# Nanobody mutations at the surface of a Halobaculum ArsR family regulator

The nanobody (VHH) covered a patch of loops, strands and adjoining helix on its target, an ArsR family transcriptional regulator from an unclassified Halobaculum. This surface combined exposed leucines and prolines with accessible backbone groups and an acidic edge. All structures were computer models, and every effect on binding was predicted from them rather than measured.

Target sequence: MNGGQSHTTPASESEPTPESSNEAESRKPAVTDESPDWDLIGAVAASEHRAAVLERLAESPATPSTIAEATGLDLSHVSGTLGDLRERGAVTLLVPEERRKGRLYDATDAGELVADRVADVGGV

Starting nanobody sequence: QVQLVESGGGLVRTGGSLRLSCAASGSISGKKTFKWYRQAPGLQREWIATIAPKNTIFYASSVEGRFTGSRENEETVYLYLNNLEPEDTAVYYCEVYIRRSGQSYWGQGTQVTVSS

Structure prediction before any mutation:
């Protein structure tokens, strides 16, 4: 179970079950559970660029130029897509913000889960 | 709980070398990215290197060419400090970012002192 839970999704996996030992987290998870971030899933599924960039980062951290090479997208589209995905919480920057060359990105846990979900549904 | 231990610091003469190590314990699963920082007295903590999975390593310009990071395994990284100067004197810290939880953990630091 990945640790990056979506904090913004009250539509969490509705556990109609007995939240009998609720708080499903302190000792936790596994059984359960973490609700899907349906807003993020929707945003990624609706965009081939977002899906492609996120899928590549789910494999391993990468720079915009490495992502562009792997996905076939233009560098400017990759950079814009990374900014959008970062704002949505799907990717993170692993070097200081002020660095201009070699900006190394990674998927967050939420981003990886979304990438898996979009791939399972048949994606874009 | 995750614990991070830096080691390998010490006193060394100008031009000397040291190897720092950073080891994460607590059996946390998932991909880890290690970062090295240093802090001299009275200054802000300075990022100096990121060591990400698949041996992806980036350096601050202030140390590029003199310091080399490496990753031994998922729990342990090294930082080789070469051609040390008095200005490199600082407490060196390791941070581990754990992708699965989104959490970062910090060690207590190891002192490096470079004498003339």
């Amino acid at each position: 179970m990945n640790g990056g839970q979506s904090h913004t999704t009250p539509a969490s996996e509705s556990e109609p079950t007995p939240e009998s030992s609720n708080e499903a987290e302190s000792r936790k998870p596994a059984v359960t559970d973490e609700s899907p971030d349906w807003d993020l899933i929707g945003a990624v599924a609706a965009s081939e660029h977002r899906a492609a960039v996120l899928e590549r980062l789910a494999e391993s951290p990468a720079t915009p130029s490495t992502i562009a090479e792997a996905t076939g997208l233009d560098l400017s589209h990759v950079s814009g897509t990374l900014g959008d995905l970062r704002e949505r919480g799907a990717v993170t920057l692993l070097v200081p913000e002020e660095r201009r060359k070699g900006r190394l990105y990674d998927a967050t846990d939420a981003g990886e889960l979304v990438a898996d979900r979009v791939a399972d549904v048949g994606g874009v | 709980q995750v614990q991070l231990v830096e080691s390998g610091g010490g006193l060394v003469r100008t031009g000397g070398s040291l190897r720092l190590s950073c080891a994460a314990s607590g059996s946390i699963s998932g991909k880890k990215t290690f970062k090295w920082y240093r802090q001299a007295p009275g200054l802000q903590r300075e990022w100096i290197a990121t060591i990400a999975p698949k041996n992806t390593i980036f350096y601050a310009s202030s140390v590029e060419g003199r310091f080399t990071g490496s990753r031994e395994n998922e729990e342990t990284v090294y930082l080789y400090l070469n051609n040390l100067e008095p200005e490199d004197t600082a407490v060196y810290y390791c941070e581990v970012y754990i992708r699965r939880s989104g959490q970062s953990y910090w060690g207590q630091g190891t002192q490096v002192t470079v004498s003339s």

Numbering was sequential along each chain and followed no antibody scheme. Initially, binder Thr33, Lys35 and Tyr97 surrounded target Leu94, the CDR2 loop lay over target Pro61 and Leu104, and binder Arg99 paired with target Asp106 and Glu112. Each variant was made from, and compared with, the best design so far, called the baseline.

## 1. K31P

Set against the starting design, the K31P variant showed superior predicted binding. In CDR1, binder Lys31 had hydrogen-bonded to the backbone of target Ala58 and Glu59, whereas proline made no persistent contact. The contacts therefore did not explain the gain, although proline restricts the backbone and may have steadied a useful loop shape. K31P was carried forward.

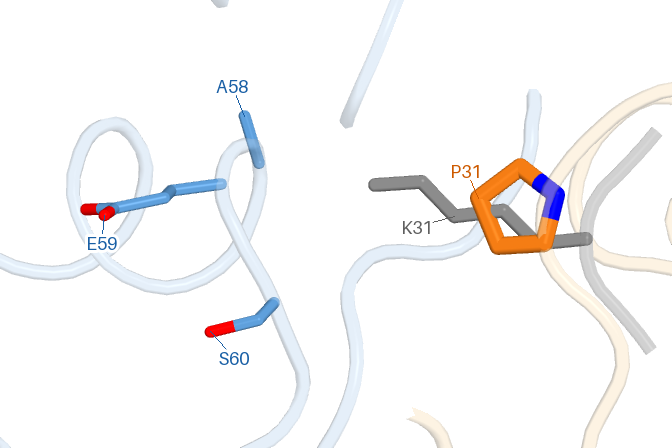
K31P beside target Ala58, Glu59 and Ser60, with the old side chain gray, the new one orange and target residues blue. Each close-up shows one of several predicted models, with close polar atoms joined by dashes; the text follows the consensus of the predictions, so the two can differ.

## 2. K35Y, F58D and Y97H

Were K35Y, F58D and Y97H adopted, the target was predicted to be held far more weakly. Binder Lys35 and Tyr97 had rested against target Leu94, and binder Phe58 against target Thr63 and Leu104. The variant could not be placed reliably on the target. A carboxylate beside a leucine was one plausible cost, but no mutation could be singled out. The baseline was retained.

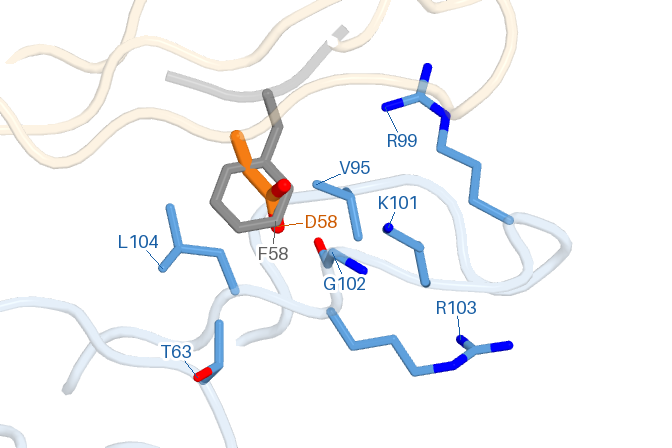
F58D among target residues including Thr63, Val95 and Leu104.

## 3. F58Y

Predicted affinity after F58Y stood far below that of the baseline. Like phenylalanine, tyrosine at this CDR2 position lay against target Thr63 and Leu104. It also reached target Gly102, and binder Arg99 gained a hydrogen bond to the backbone of target Ala107. These contacts did not account for the loss; possibly the added hydroxyl was crowded, or shed water without finding a polar partner. The mutation was dropped.

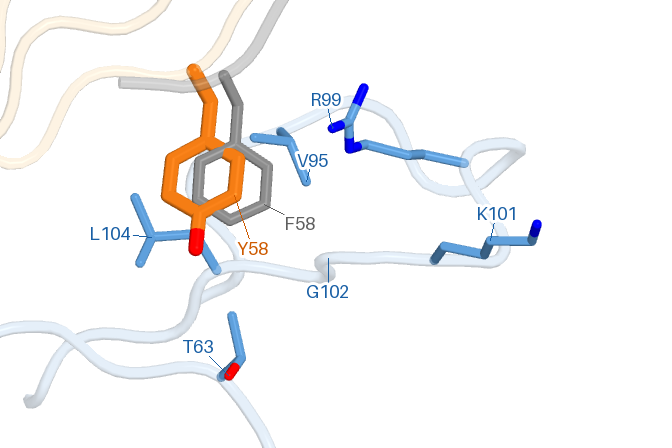
F58Y near target Thr63, Gly102 and Leu104.

## 4. K35H and Y97A

Together, K35H and Y97A were predicted to be highly detrimental to binding relative to the baseline. Both original side chains had touched target Leu94, and the variant yielded no dependable binding geometry. Alanine lacks tyrosine's broad ring and histidine lacks lysine's flexible hydrocarbon stem, so the pair may have left that leucine poorly covered. Neither was kept.

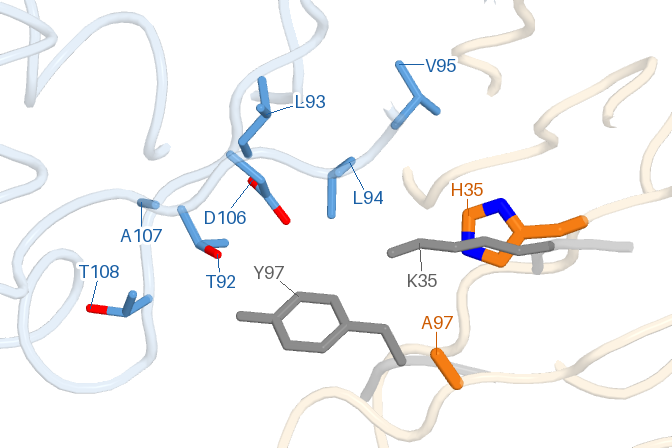
Y97A and K35H with target Thr92, Leu94 and Asp106.

## 5. S101H

The S101H variant was expected to bind about as tightly as the baseline. In CDR3, binder Ser101 had only grazed target Asp109, and histidine found no lasting partner. Binder Arg99 gained a hydrogen bond to the backbone of target Ala107 and contact with target Ala107 and Thr108, without evident benefit. Position 101 appeared peripheral, and the baseline stayed unchanged.

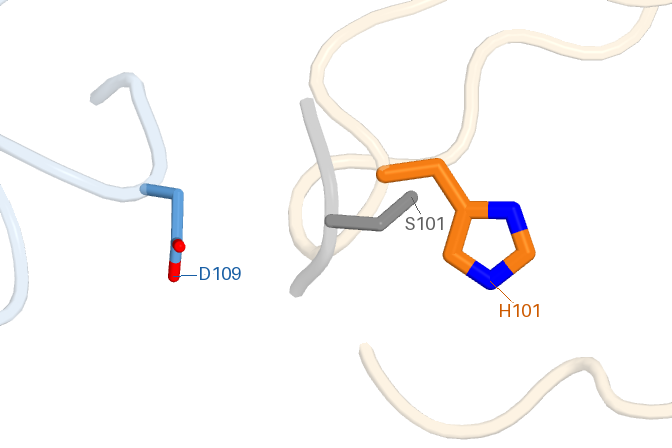
S101H beside target Asp109.

## 6. T33I

When the T33I variant was compared with the baseline, its computed binding was far inferior. Binder Thr33, in CDR1, had sat against target Leu94, but no reliable complex emerged with isoleucine. Although a hydrophobic residue might seem suited to a leucine neighbor, the result suggested that space was limited or that the threonine hydroxyl supported the local structure. Threonine was retained.

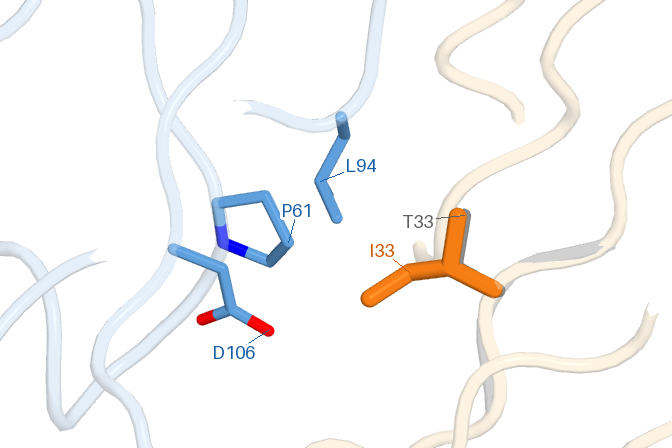
T33I overlaid on the baseline pose, with target Pro61, Leu94 and Asp106.

## 7. Y97L and R99E

Adopting Y97L and R99E was predicted to loosen the hold on the target greatly. Binder Tyr97 had contacted target Leu94. Binder Arg99 had formed salt bridges with target Asp106 and Glu112 and hydrogen bonds to the backbone of target Leu57 and Ala58. The variant's placement was uncertain, but glutamate would probably be repelled by this acidic patch and could not donate those hydrogen bonds. Losing the tyrosine ring may also have mattered. Both mutations were discarded.

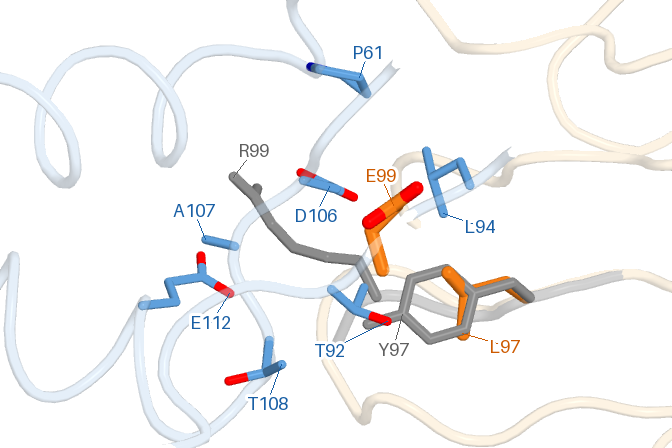
R99E and Y97L overlaid on the baseline pose, with target Leu94, Asp106 and Glu112.

## 8. Y59D, R99I and R100K

Modelled affinity after Y59D, R99I and R100K fell far below the baseline's. The backbone of binder Tyr59 had hydrogen-bonded to target Arg99, and binder Arg100 had brushed target Asp109. The binder's own Arg99 had bridged target Asp106 and Glu112, which uncharged isoleucine could not do. No trustworthy arrangement was obtained. This again suggested a need for arginine at binder position 99, although the accompanying mutations prevented firm attribution. The baseline stood.

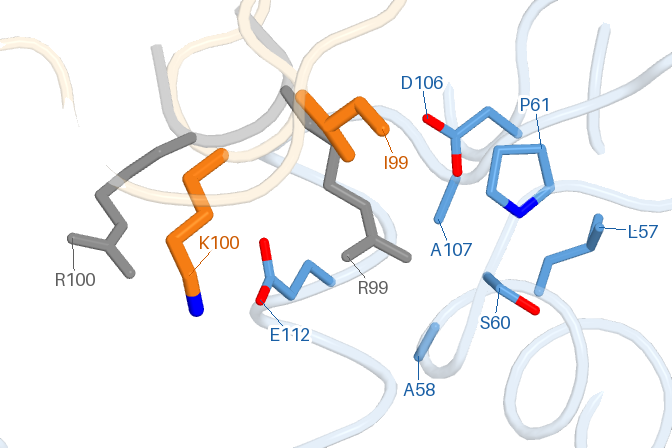
R99I and R100K overlaid on the baseline pose, with target Ala58, Asp106 and Glu112.

## 9. T56V, S101T and Q103L

The combination of T56V, S101T and Q103L was predicted to benefit binding. Binder Thr56 had touched target Leu104, and valine reached target Pro61 as well. Neither binder Thr101 nor binder Leu103 engaged the target consistently. As the nanobody shifted, its Pro53 lost packing against target Pro61, and its Arg99 left target Ala58 and hydrogen-bonded to the backbone of target Ala107.

Exchanging a hydroxyl for a methyl group at position 56 plausibly suited the nonpolar surface beneath it, though that change was not tested alone. All three mutations entered the baseline.

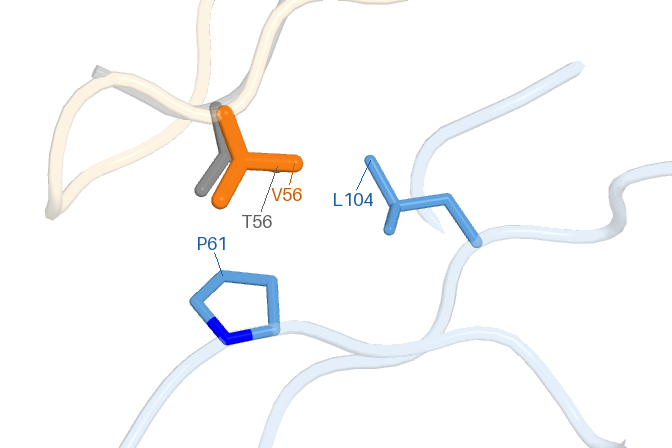
T56V with target Pro61 and Leu104, the previous binder superimposed on the new pose.

## 10. K54L and F58V

The variant carrying K54L and F58V was expected to bind more tightly than the baseline. Binder Leu54 preserved lysine's contact with target Ser60. Binder Val58 stayed against target Leu104 but gave up phenylalanine's contacts with target Thr63 and Gly102, and the nanobody moved again. A compact side chain may have let CDR2 settle more favorably, although replacing the lysine could also have contributed. Both mutations were carried forward.

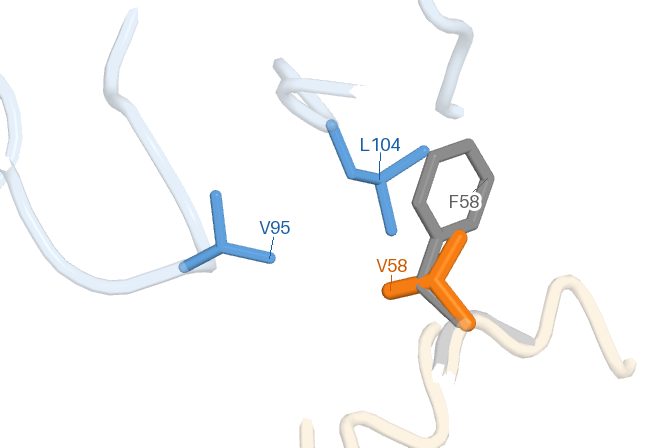
F58V with target Val95 and Leu104, the previous binder superimposed on the new pose.

## 11. T50Y and L54F

Against the baseline, predicted binding with T50Y and L54F was greatly inferior. Binder Thr50 had hydrogen-bonded to the backbone of target Leu94, while binder Leu54 had leaned on target Ser60. No convincing complex was found with aromatic rings at these positions. Tyrosine carries its hydroxyl much farther out than threonine, so it may have broken the hydrogen bond and crowded the interface. The separate effect of L54F was unknown, and neither mutation was kept.

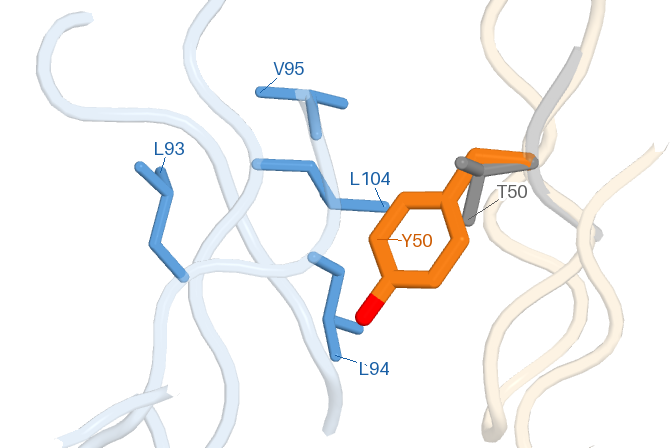
T50Y overlaid on the baseline pose, with target Leu94, Val95 and Leu104.

## 12. T50V, G102Y and Y105N

With T50V, G102Y and Y105N in place, a much weaker hold on the target was predicted. Binder Val50 lost threonine's hydrogen bond to target Leu94 and met target Leu104 instead. Binder Tyr102 newly reached target Arg27, while binder position 105 still had no regular partner.

In the shifted complex, binder Lys35 and Arg99 gained hydrogen bonds to the target backbone, but binder Thr33 and Tyr97 parted from target Leu94 and Thr92, respectively. Losing the Thr50 hydroxyl was a plausible cause, though the CDR3 mutations could equally have been responsible. The variant was set aside.

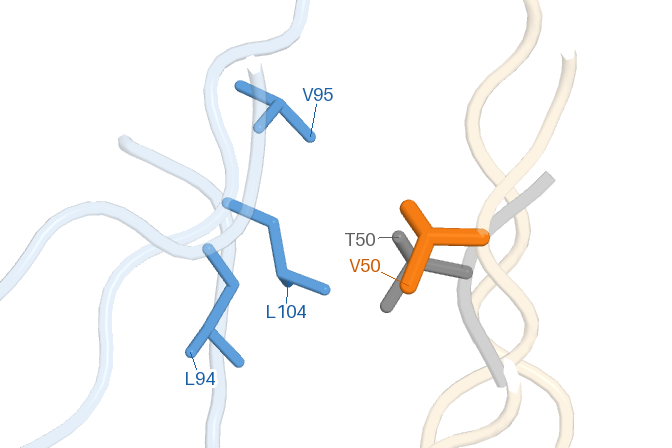
T50V near target Leu94, Val95 and Leu104.

## 13. P53I, L54E and L103V

Computed affinity after P53I, L54E and L103V was roughly level with the baseline's. Binder Ile53 sat against target Pro61, which proline had only skimmed. Binder Glu54 touched target Ser60 and Pro61, and binder Val103 remained unengaged. The nanobody shifted, bringing its Arg99 against target Glu112 and taking its Tyr97 off target Leu94. Either these positions were tolerant or gains offset losses. The baseline was kept.

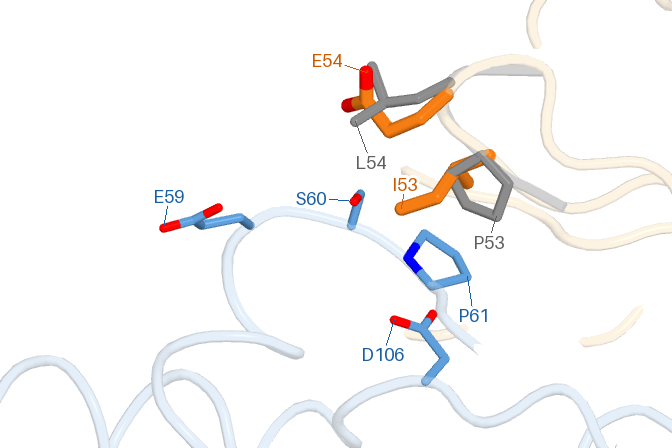
L54E and P53I beside target Glu59, Ser60 and Pro61.

## 14. K35H and G102F

Relative to the baseline, K35H with G102F was predicted to be detrimental. Binder His35 made only marginal contact with target Leu94, where lysine had packed, and binder Phe102 just reached target Thr108. In the altered orientation, binder Thr50 lost its hydrogen bond to target Leu94 and binder Tyr97 left target Thr92. A new salt bridge from binder Arg99 to target Asp109 apparently did not compensate for this looser fit. Both mutations were dropped.

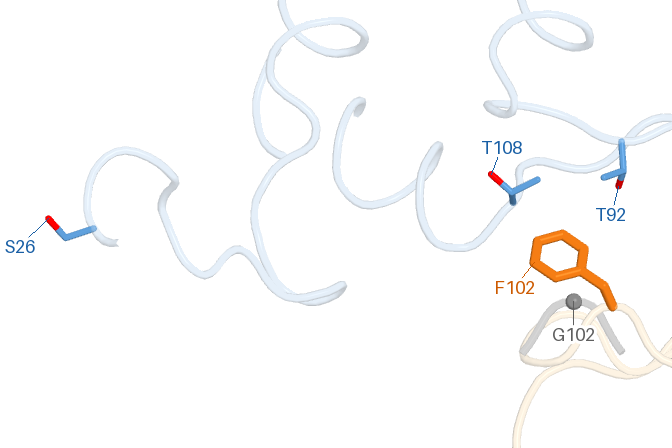
G102F with target Ser26, Thr92 and Thr108.

## 15. V58L

The V58L variant was expected to bind more weakly than the baseline. Binder Val58 had rested on target Leu104, whereas leucine met target Gly102 instead and the nanobody shifted. Both side chains are hydrophobic, so this single mutation pointed to shape: the shorter, beta-branched valine seemed to fit better against target Leu104. Valine remained.

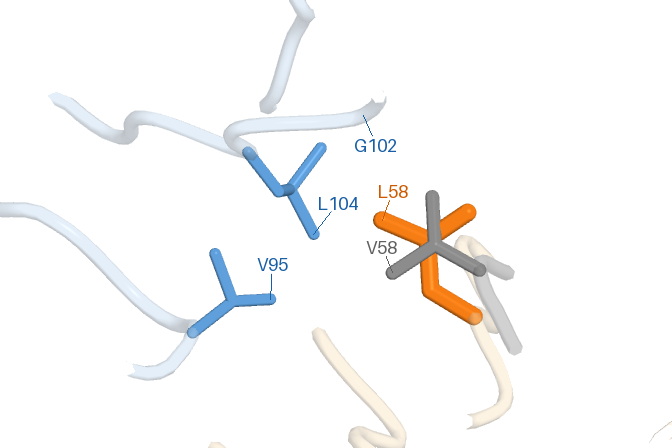
V58L near target Val95, Gly102 and Leu104.

## 16. Y105I

Compared with the baseline, the Y105I variant had far inferior modelled binding. Neither tyrosine nor isoleucine at this CDR3 position made sustained contact with the target, so direct interactions offered no explanation. The nanobody did change position, raising the possibility that its Tyr105 supported the conformation of CDR3. The mutation was not adopted.

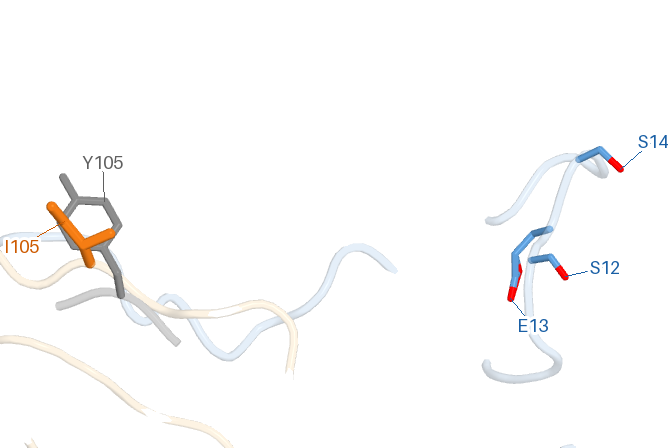
Y105I with target Ser12, Glu13 and Ser14.

## 17. V56T and S104T

Had V56T and S104T been adopted, the predicted hold on the target would have been far weaker. Binder Thr56 kept valine's contact with target Leu104 but lost target Pro61, and binder Thr104 made a glancing new contact with target Glu25. The complex shifted, and binder Arg99 came away from target Thr108. Together with variant 9, this supported a preference for valine at position 56, although neither variant isolated it. The baseline was retained.

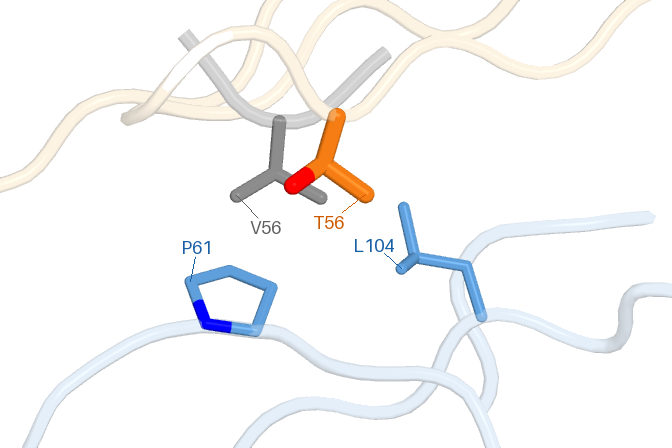
V56T beside target Pro61 and Leu104.

## The best design and what the target favored

Variant 10 was the best overall, carrying K31P, K54L, T56V, F58V, S101T and Q103L. Its predicted binding was far better than that of the starting nanobody, and its interface was modelled with confidence.

Final nanobody sequence: QVQLVESGGGLVRTGGSLRLSCAASGSISGPKTFKWYRQAPGLQREWIATIAPLNVIVYASSVEGRFTGSRENEETVYLYLNNLEPEDTAVYYCEVYIRRTGLSYWGQGTQVTVSS

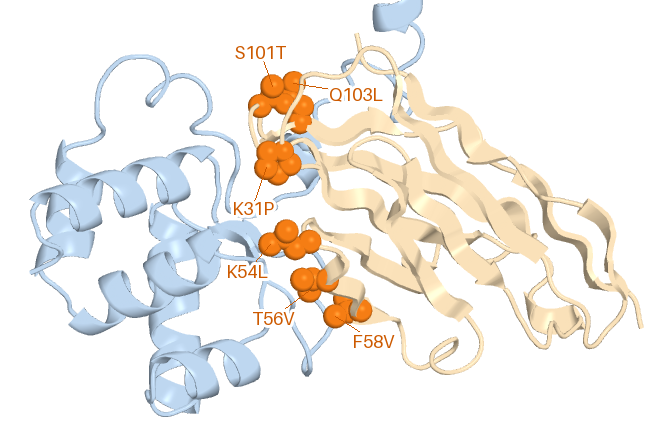
The whole final complex, with the target pale blue, the binder pale orange and side chains that differ from the start as orange spheres.

The predictions favored compact, nonpolar side chains over target Pro61 and Leu104, supplied by binder Ala52, Val56 and Val58. Around target Leu94, they favored keeping binder Thr33, Lys35 and Tyr97 for packing and the short Thr50 for a hydrogen bond to the target backbone. The acidic patch at target Asp106 and Glu112 was best matched by the long, positively charged binder Arg99. Binder Trp47, which was never varied, covered target Val95 and Pro96. Away from direct contact, proline was preferred at binder position 31 and tyrosine at 105, while positions 53, 54, 101 and 103 appeared more permissive.

The predictions argued most directly against isoleucine at binder positions 33 and 105, and against tyrosine or leucine at 58. On the less certain evidence of combined mutations, they also disfavored replacing binder Lys35, Thr50, Tyr97 or Arg99, and placing polar side chains at 56 or 58, where small hydrophobic ones fared best.